The binder covered a largely helical, strongly acidic patch on its target, a heme-binding protein. Glutamates dominated this surface, with an aspartate, a lysine and a few nonpolar side chains among them. The binder was a helical minibinder of 85 residues. All structures and binding outcomes described here were computed, not measured.

Target sequence: MKLNLKTALKMIEAAEAKAEEIEVPMVITVLDGGGNLIAQHRMDDAIFASVDISLNKAYTSVSTKMPSHVIGEASQVDQPLFGINTTNNGRLVIFGGGFPVNDNKGNVIGAIGVSGGEVEDDMSCAEAGLEVLE

Starting binder sequence: DREQRRAFVDRRAEAVRRLRRRFPGINGRILRHLARAALLRMPDLIGDDRALFRNVVEEGRRFVREHPGSPEYADGLAFLRAAAQ

Modelled complex:
């Protein structure tokens, strides 16, 4: 199954609804299974550094097949992946807000990344986007 | 877990709404940061506005004391000044 534009926009809409509810403006990025951009929305007043960060959170998740906070846990100074954030031209994000998108067989078909608030805000908005597919 | 995260985020958002009503001139980013810190320290911090504001002010004092190099330091000082009024 492939992640298409219509589905990506529904995910972004749900993430935006959560962001509006908690009053934290976000940038939301959805990538396909090859790591190619499908769509990105920057909510008004979202810190524009989050444009790159949200994209890289999604990139981290689709490329590693793991949520970015899981990569973050594995990359602490005493953990096996310490230093992973220096690979891939610095694109791998080691904190939460990125999640893989799976099909009904568990294959990673894309990713969502959200940035603009605290890590738990970003993750809650990303999870709202994932819930569209559940 | 996702449910616990959602509950925390919603509670923090409500705390910030109360804080913005009390401190309308203060940057929302610093209010969000301090409310988060207060709720992490005291997860059951509910009740009237007085308890919330007192604990957030305490987090403001801690923030200014412990993070003078933060890009939000000036916002923290502005908050403490407003809280002293």
């Amino acid at each position: 199954m492939k992640l298409n534009l219509k589905t990506a926009l529904k995910m972004i809409e749900a993430a935006e609804a959560k962001a509006e509810e908690i009053e934290v403006p976000m940038v939301i990025t959805v990538l396909d299974g090859g790591g190619n951009l499908i769509a990105q929305h920057r909510m008004d007043d979202a810190i524009f550094a989050s444009v790159d960060i949200s994209l890289n959170k999604a990139y981290t998740s689709v490329s590693t097949k793991m949520p970015s906070h899981v990569i973050g846990e594995a990359s602490q100074v005493d953990q096996p992946l310490f230093g992973i954030n220096t690979t891939n031209n610095g694109r791998l994000v080691i904190f939460g807000g990125g999640f893989p998108v799976n099909d009904n067989k568990g294959n990673v078909i894309g990713a969502i990344g959200v940035s603009g608030g605290e890590v738990e805000d970003d993750m809650s908005c990303a999870e709202a986007g994932l819930e569209v597919l559940e | 877990d996702r449910e616990q995260r959602r509950a925390f985020v919603d509670r923090r958002a409500e705390a910030v709404r109360r804080l913005r009503r009390r401190f309308p001139g203060i940057n929302g980013r610093i209010l969000r940061h301090l409310a988060r810190a207060a709720l992490l320290r005291m997860p059951d911090l509910i009740g009237d506005d007085r308890a919330l504001f007192r604990n957030v002010v305490e987090e403001g004092r801690r923030f200014v004391r412990e993070h003078p190099g933060s890009p939000e330091y000036a916002d923290g000082l502005a908050f403490l000044r407003a809280a002293a009024q």

The binder's first helix lay across two stretches of the target, one from K18 to V24 and the other from E118 to E134. Its second helix added R32 and R36 to the interface. Each round made one or more replacements in the running best, which at first was the starting design.

Round 1 replaced N with H at position 55, in the binder's third helix, where the asparagine had no lasting contact with the target. Predicted affinity decreased sharply, and the variant could not be placed reliably on the target. The contacts did not explain this result.

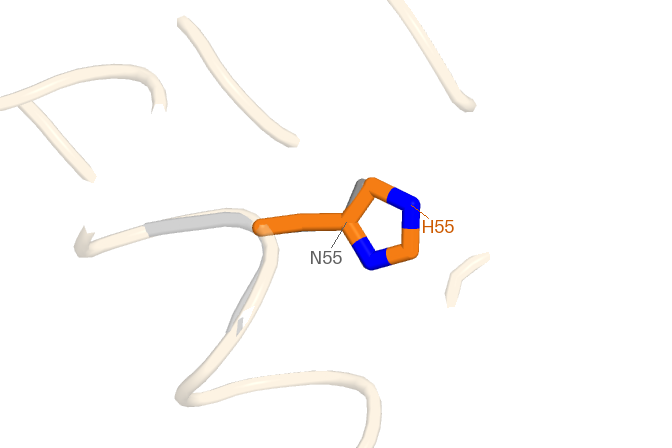
N to H at position 55, overlaid on the earlier pose with the old side chain gray and the new one orange; target residues, blue in close-ups, were too distant to draw. The close-ups each come from a single predicted structure, whose polar contacts are dashed; the text counts only contacts that most of the models share.

Round 2 changed R to K at position 36 in the second helix. The arginine had rested against the target's E118 and E120 and formed salt bridges with both. The replacement was computed to be unfavorable. Lysine kept the contacts with E120 but lost those with E118, while the binder's R12 gained a salt bridge to E120. Lysine is shorter and lacks arginine's broad charged end, so in this setting it probably could not span both glutamates.

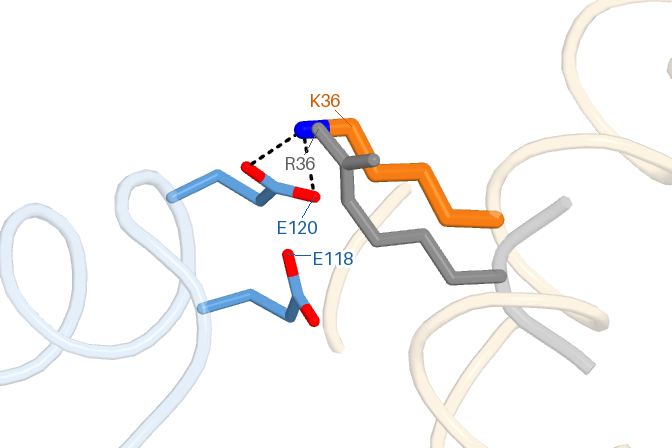
R to K at position 36, with target residues E118 and E120.

Round 3 combined R to K at position 2, F to V at position 8 and D to A at position 10, all in the first helix. R2 had formed salt bridges with the target's E127, E131 and E134, F8 had leaned on E120, and D10 had paired with K18. Predicted affinity decreased greatly, and no dependable binding arrangement emerged. Shorter reach, reduced packing or the missing charge pair could each have contributed.

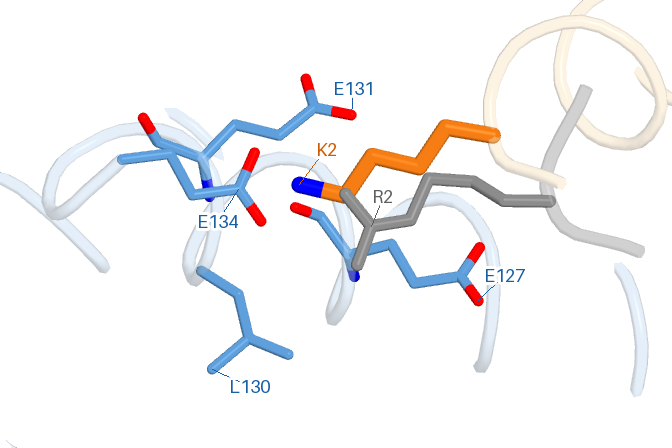
R to K at position 2, overlaid on the earlier pose near target E127, L130, E131 and E134.

In round 4 the replacement was R to Y at position 2, where the arginine lay against the target's E127 and paired with the surrounding glutamates. This was computed to be strongly unfavorable, with the binder's position left uncertain. Tyrosine offers bulk and a hydroxyl but no positive charge, which this acidic cluster probably needed.

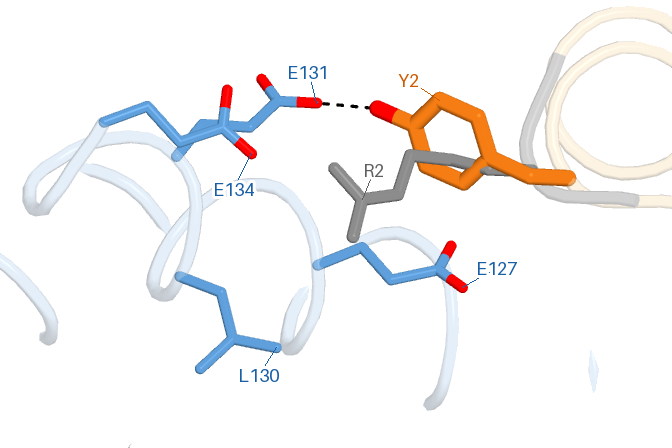
R to Y at position 2, with target E127, L130, E131 and E134.

Round 5 changed D to L at position 10. The aspartate had a salt bridge to the target's K18 but also sat near the like charge of E21. Predicted affinity decreased. Leucine settled against E21 and could not pair with K18, suggesting that the salt bridge had been worth more than the new packing and the relief of repulsion.

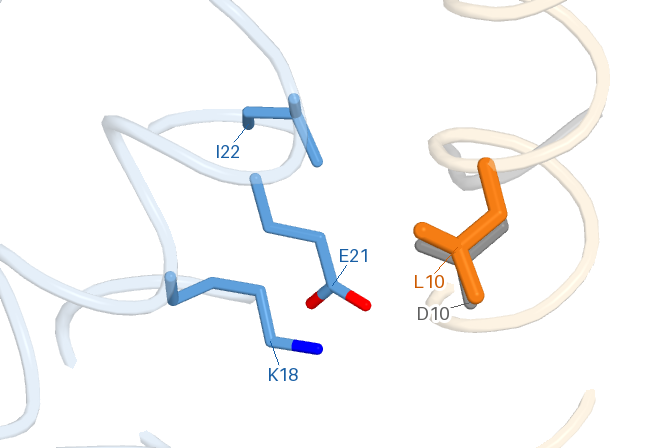
D to L at position 10, beside target K18, E21 and I22.

Round 6 brought together D to A at position 10, R to V at position 29 and R to F at position 36. D10 had paired with the target's K18, R29 in the second helix had only grazed I47, and R36 had bridged E118 and E120. The set was computed to be highly unfavorable and gave no trustworthy complex. Lost salt bridges were a plausible cause, though no one replacement could be blamed.

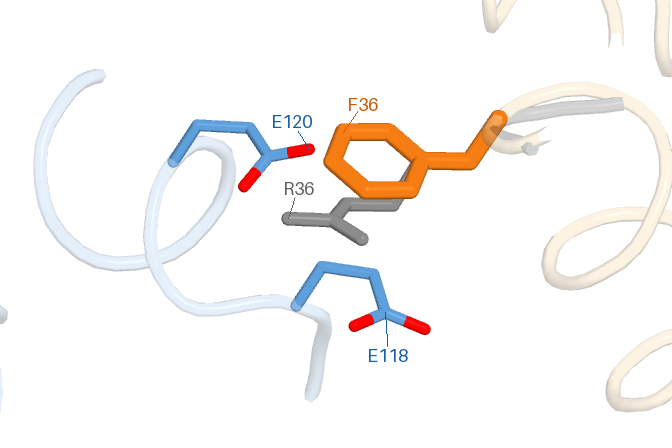
R to F at position 36, overlaid on the earlier pose near target E118 and E120.

Round 7 changed V to A at position 9, a first-helix residue nestled against the target's I22 and E120. There was a large decrease in predicted affinity, and the binder found no well-defined placement. Alanine was probably too small to maintain contact with I22, one of the few nonpolar footholds here.

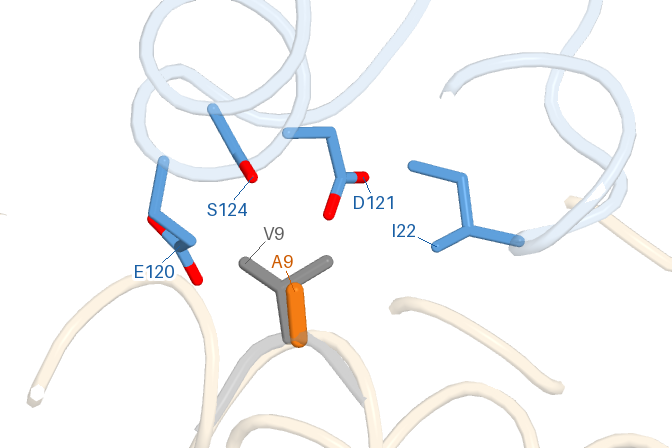
V to A at position 9, overlaid on the earlier pose among target I22, E120, D121 and S124.

Round 8 replaced F with H at position 8, where the phenyl ring had lain against the target's E120. Predicted affinity decreased steeply, and new contacts could not be assigned. A glutamate has a hydrocarbon stem as well as a charged tip, and the smaller, more polar histidine may have covered that stem less well.

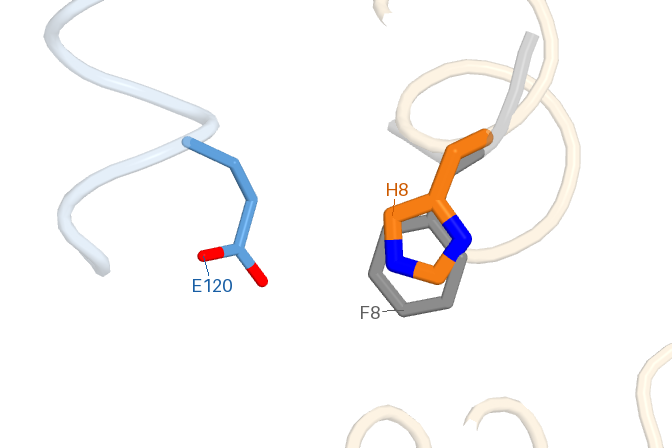
F to H at position 8, overlaid on the earlier pose beside target E120.

Round 9 changed R to A at position 12, where the first helix had a salt bridge to the target's D121. The replacement was computed to be very unfavorable, leaving the complex poorly defined. Alanine has neither charge nor reach, so it likely left D121 without a partner.

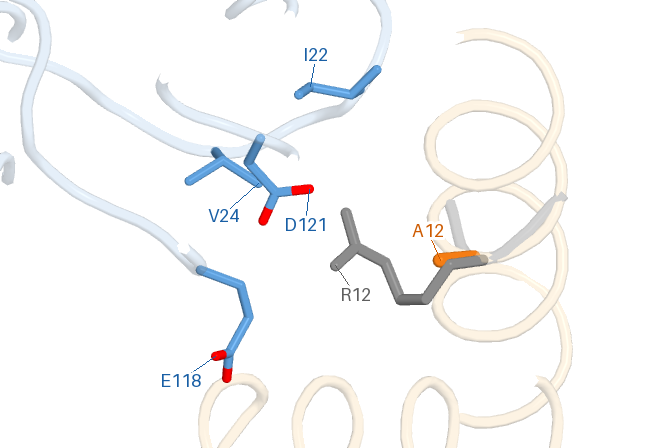
R to A at position 12, overlaid on the earlier pose with target I22, V24, E118 and D121.

Round 10 combined R to D at position 5, F to H at position 8 and R to K at position 12. R5 had lain across the target's E120 and M123 and paired with E127, F8 had touched E120, and R12 had paired with D121. Predicted affinity decreased greatly, with no reliable placement. Aspartate would be expected to repel the nearby glutamates, but the histidine had been very costly alone, so the contributions could not be separated.

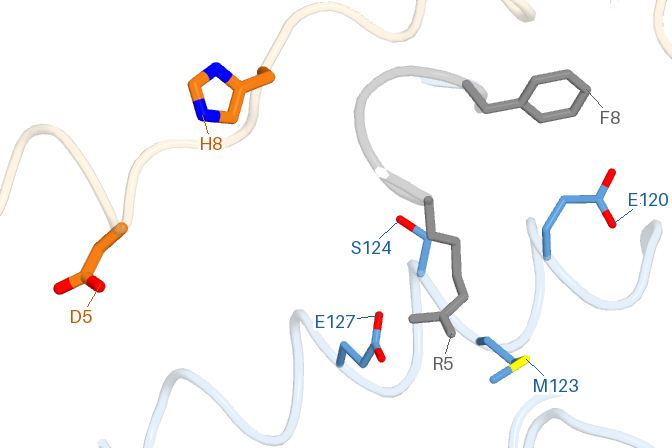
R to D at position 5 and F to H at position 8, overlaid on the earlier pose with target E120, M123, S124 and E127.

The replacements in round 11 were R to K at position 5, R to D at position 20 and R to I at position 36. These arginines had formed salt bridges with the target, R5 to E127, R20 to E23, and R36 to E118 and E120. The combination was computed to be strongly unfavorable, and its binding geometry was unresolved. Reversing one positive charge and removing another probably weakened attraction to the acidic surface.

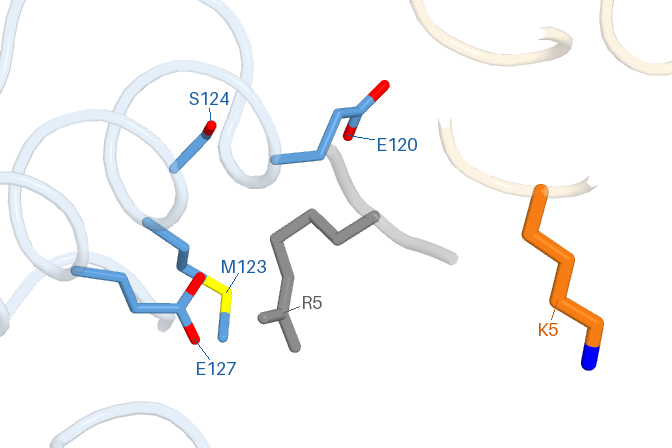
R to K at position 5, overlaid on the earlier pose with target E120, M123, S124 and E127.

Round 12 changed R to H at position 29, where the arginine made only glancing contact with the target's I47. Predicted affinity decreased sharply, and the binder could not be positioned with confidence. So faint a contact did not account for so large an effect.

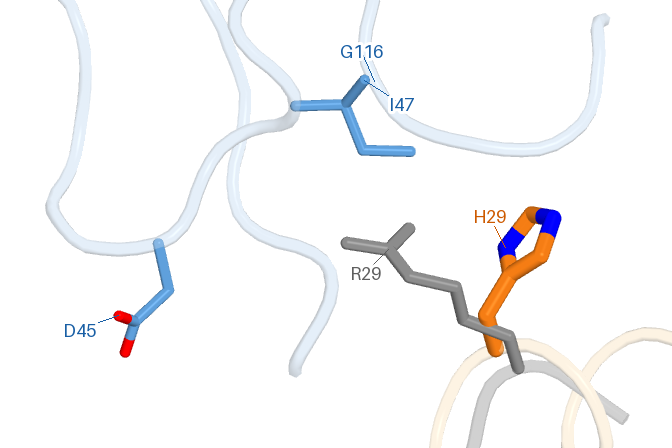
R to H at position 29, with target D45, I47 and G116.

Round 13 tried R to Y at position 29, exchanging the same arginine near the target's I47 for a larger ring. This was computed to be highly unfavorable, again without a dependable complex. Valine, histidine and tyrosine all lack arginine's full positive charge, so longer-range attraction to the target may have mattered here.

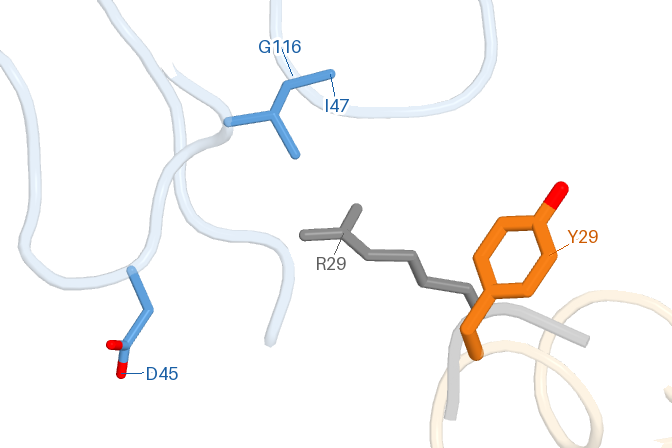
R to Y at position 29, with target D45, I47 and G116.

Round 14 made the single replacement R to K at position 12, whose arginine had paired with the target's D121. Predicted affinity increased greatly, and the variant became the running best. Lysine formed salt bridges with both E120 and D121, and the binder's R32 came to rest against the target's E118. Together with the alanine result, this suggested that the site needed a positive charge and that lysine's compact tip fitted better between the neighboring acids. In round 10, the accompanying replacements had apparently masked this benefit.

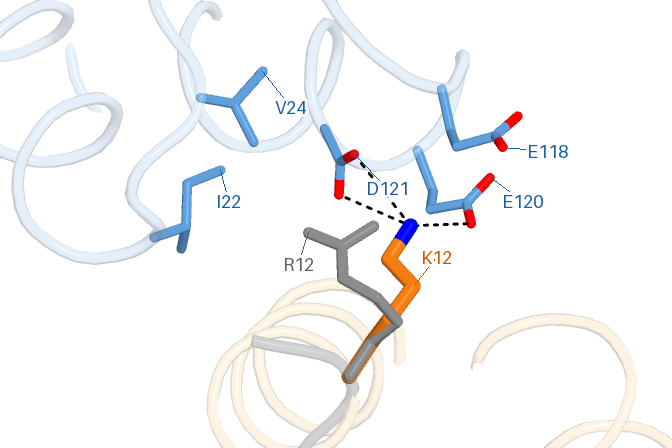
R to K at position 12, among target I22, V24, E118, E120 and D121.

With K12 carried forward, round 15 added R to K at position 20, I to F at position 30 and R to K at position 36. R20 had paired with the target's E23, while I30 in the second helix had no persistent target contact. R36 still touched E118 and E120 but now had a salt bridge only to E120. The set was computed to be favorable, and all three replacements entered the running best.

K20 and K36 kept their predecessors' contacts, and F30 made no steady contact with the target. Elsewhere, the binder's R32 gained a hydrogen bond to the backbone of target I22, its H33 met E118, and its R17 lost a salt bridge to E23. Lysine at position 36 may have been easier to accept than in round 2 because there was no longer an E118 salt bridge to lose. The gain could not be assigned to any one replacement.

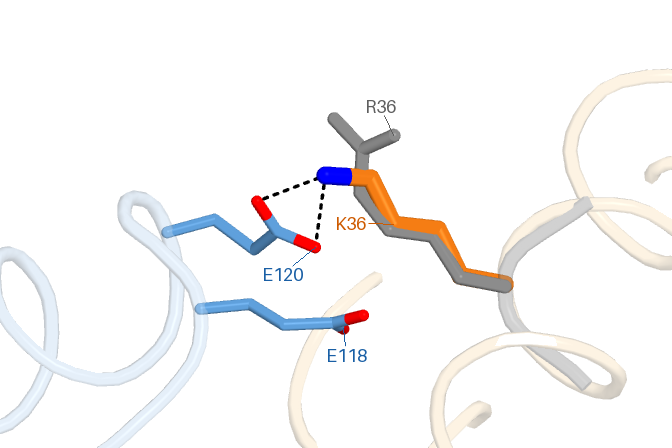
R to K at position 36, beside target E118 and E120.

Round 16 combined R to K at position 6, K to E at position 12 and H to F at position 33. In the running best, R6 paired with the target's E131, K12 with E118, E120 and D121, and H33 lay against E118. Predicted affinity decreased steeply, and no clear binding arrangement remained. A glutamate facing that acidic cluster was the likeliest cause, although it was not tested alone.

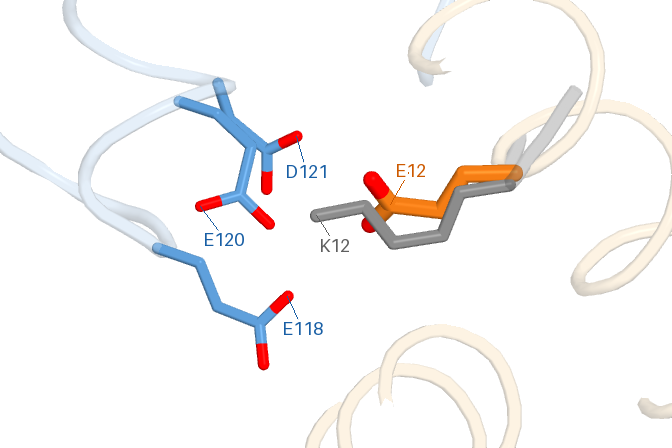
K to E at position 12, overlaid on the earlier pose with target E118, E120 and D121.

Round 17 changed V to L at position 9, A to L at position 13 and R to H at position 17, all in the first helix. V9 had fitted against the target's I22, E120 and S124, and A13 against I22. R17 had lain along E23 and hydrogen-bonded to the backbone of E21. The replacements were computed to be strongly unfavorable, leaving the placement uncertain. The leucines may have crowded I22, and histidine may have been too short to reach the backbone.

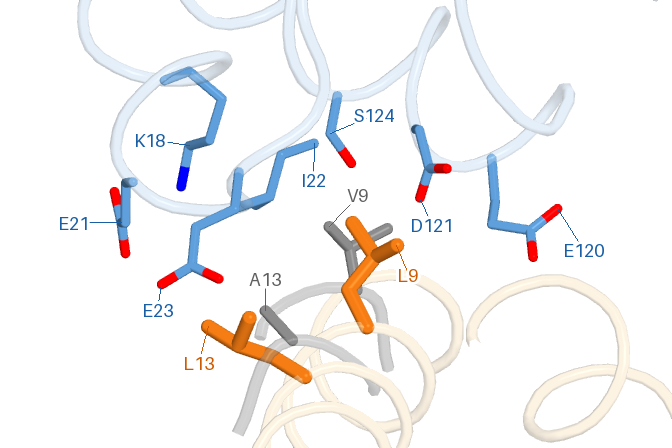
V to L at position 9 and A to L at position 13, with target residues including I22, E120 and S124.

The best design overall came from round 15 and carried K12, K20, F30 and K36. Its predicted affinity was far higher than that of the starting design, and its interface was modelled with confidence.

Final binder sequence: DREQRRAFVDRKAEAVRRLKRRFPGINGRFLRHLAKAALLRMPDLIGDDRALFRNVVEEGRRFVREHPGSPEYADGLAFLRAAAQ

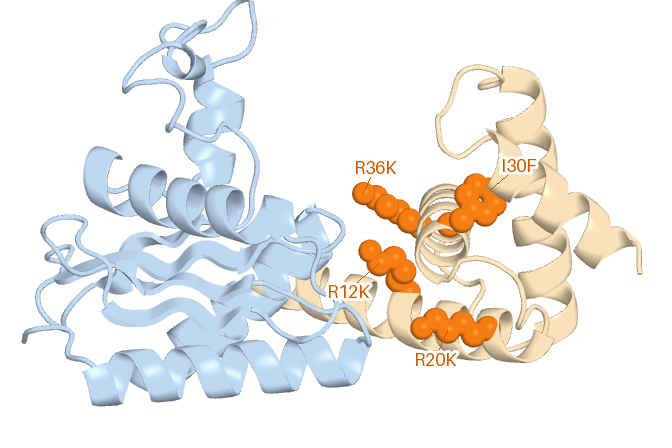
The final complex, with the target pale blue, the binder pale orange and the side chains that differ from the start as orange spheres.

The predictions favored a binder that met this acidic surface with well-placed positive charges. The clearest preference was for lysine at binder position 12, facing the target's E118, E120 and D121. They also favored keeping arginines at positions 2, 5 and 6 along the target's E127, E131 and E134, and positive side chains at positions 20 and 36, although positions 5, 6 and 20 were changed only in combinations. Aspartate suited position 10, opposite the target's K18, and arginine was preferred at position 29 despite little direct contact.

Between the charges, the favored design packed closely, with phenylalanine at position 8 against the target's E120, and valine at 9 and alanine at 13 against I22. The binder's R17 and R32 held the target backbone. The predictions argued against removing or reversing interface charges, shrinking the side chains at positions 8 and 9, placing histidine at position 55 and, less certainly, adding bulk around the target's I22. Whether they favored arginine or lysine depended on the position and its neighbors.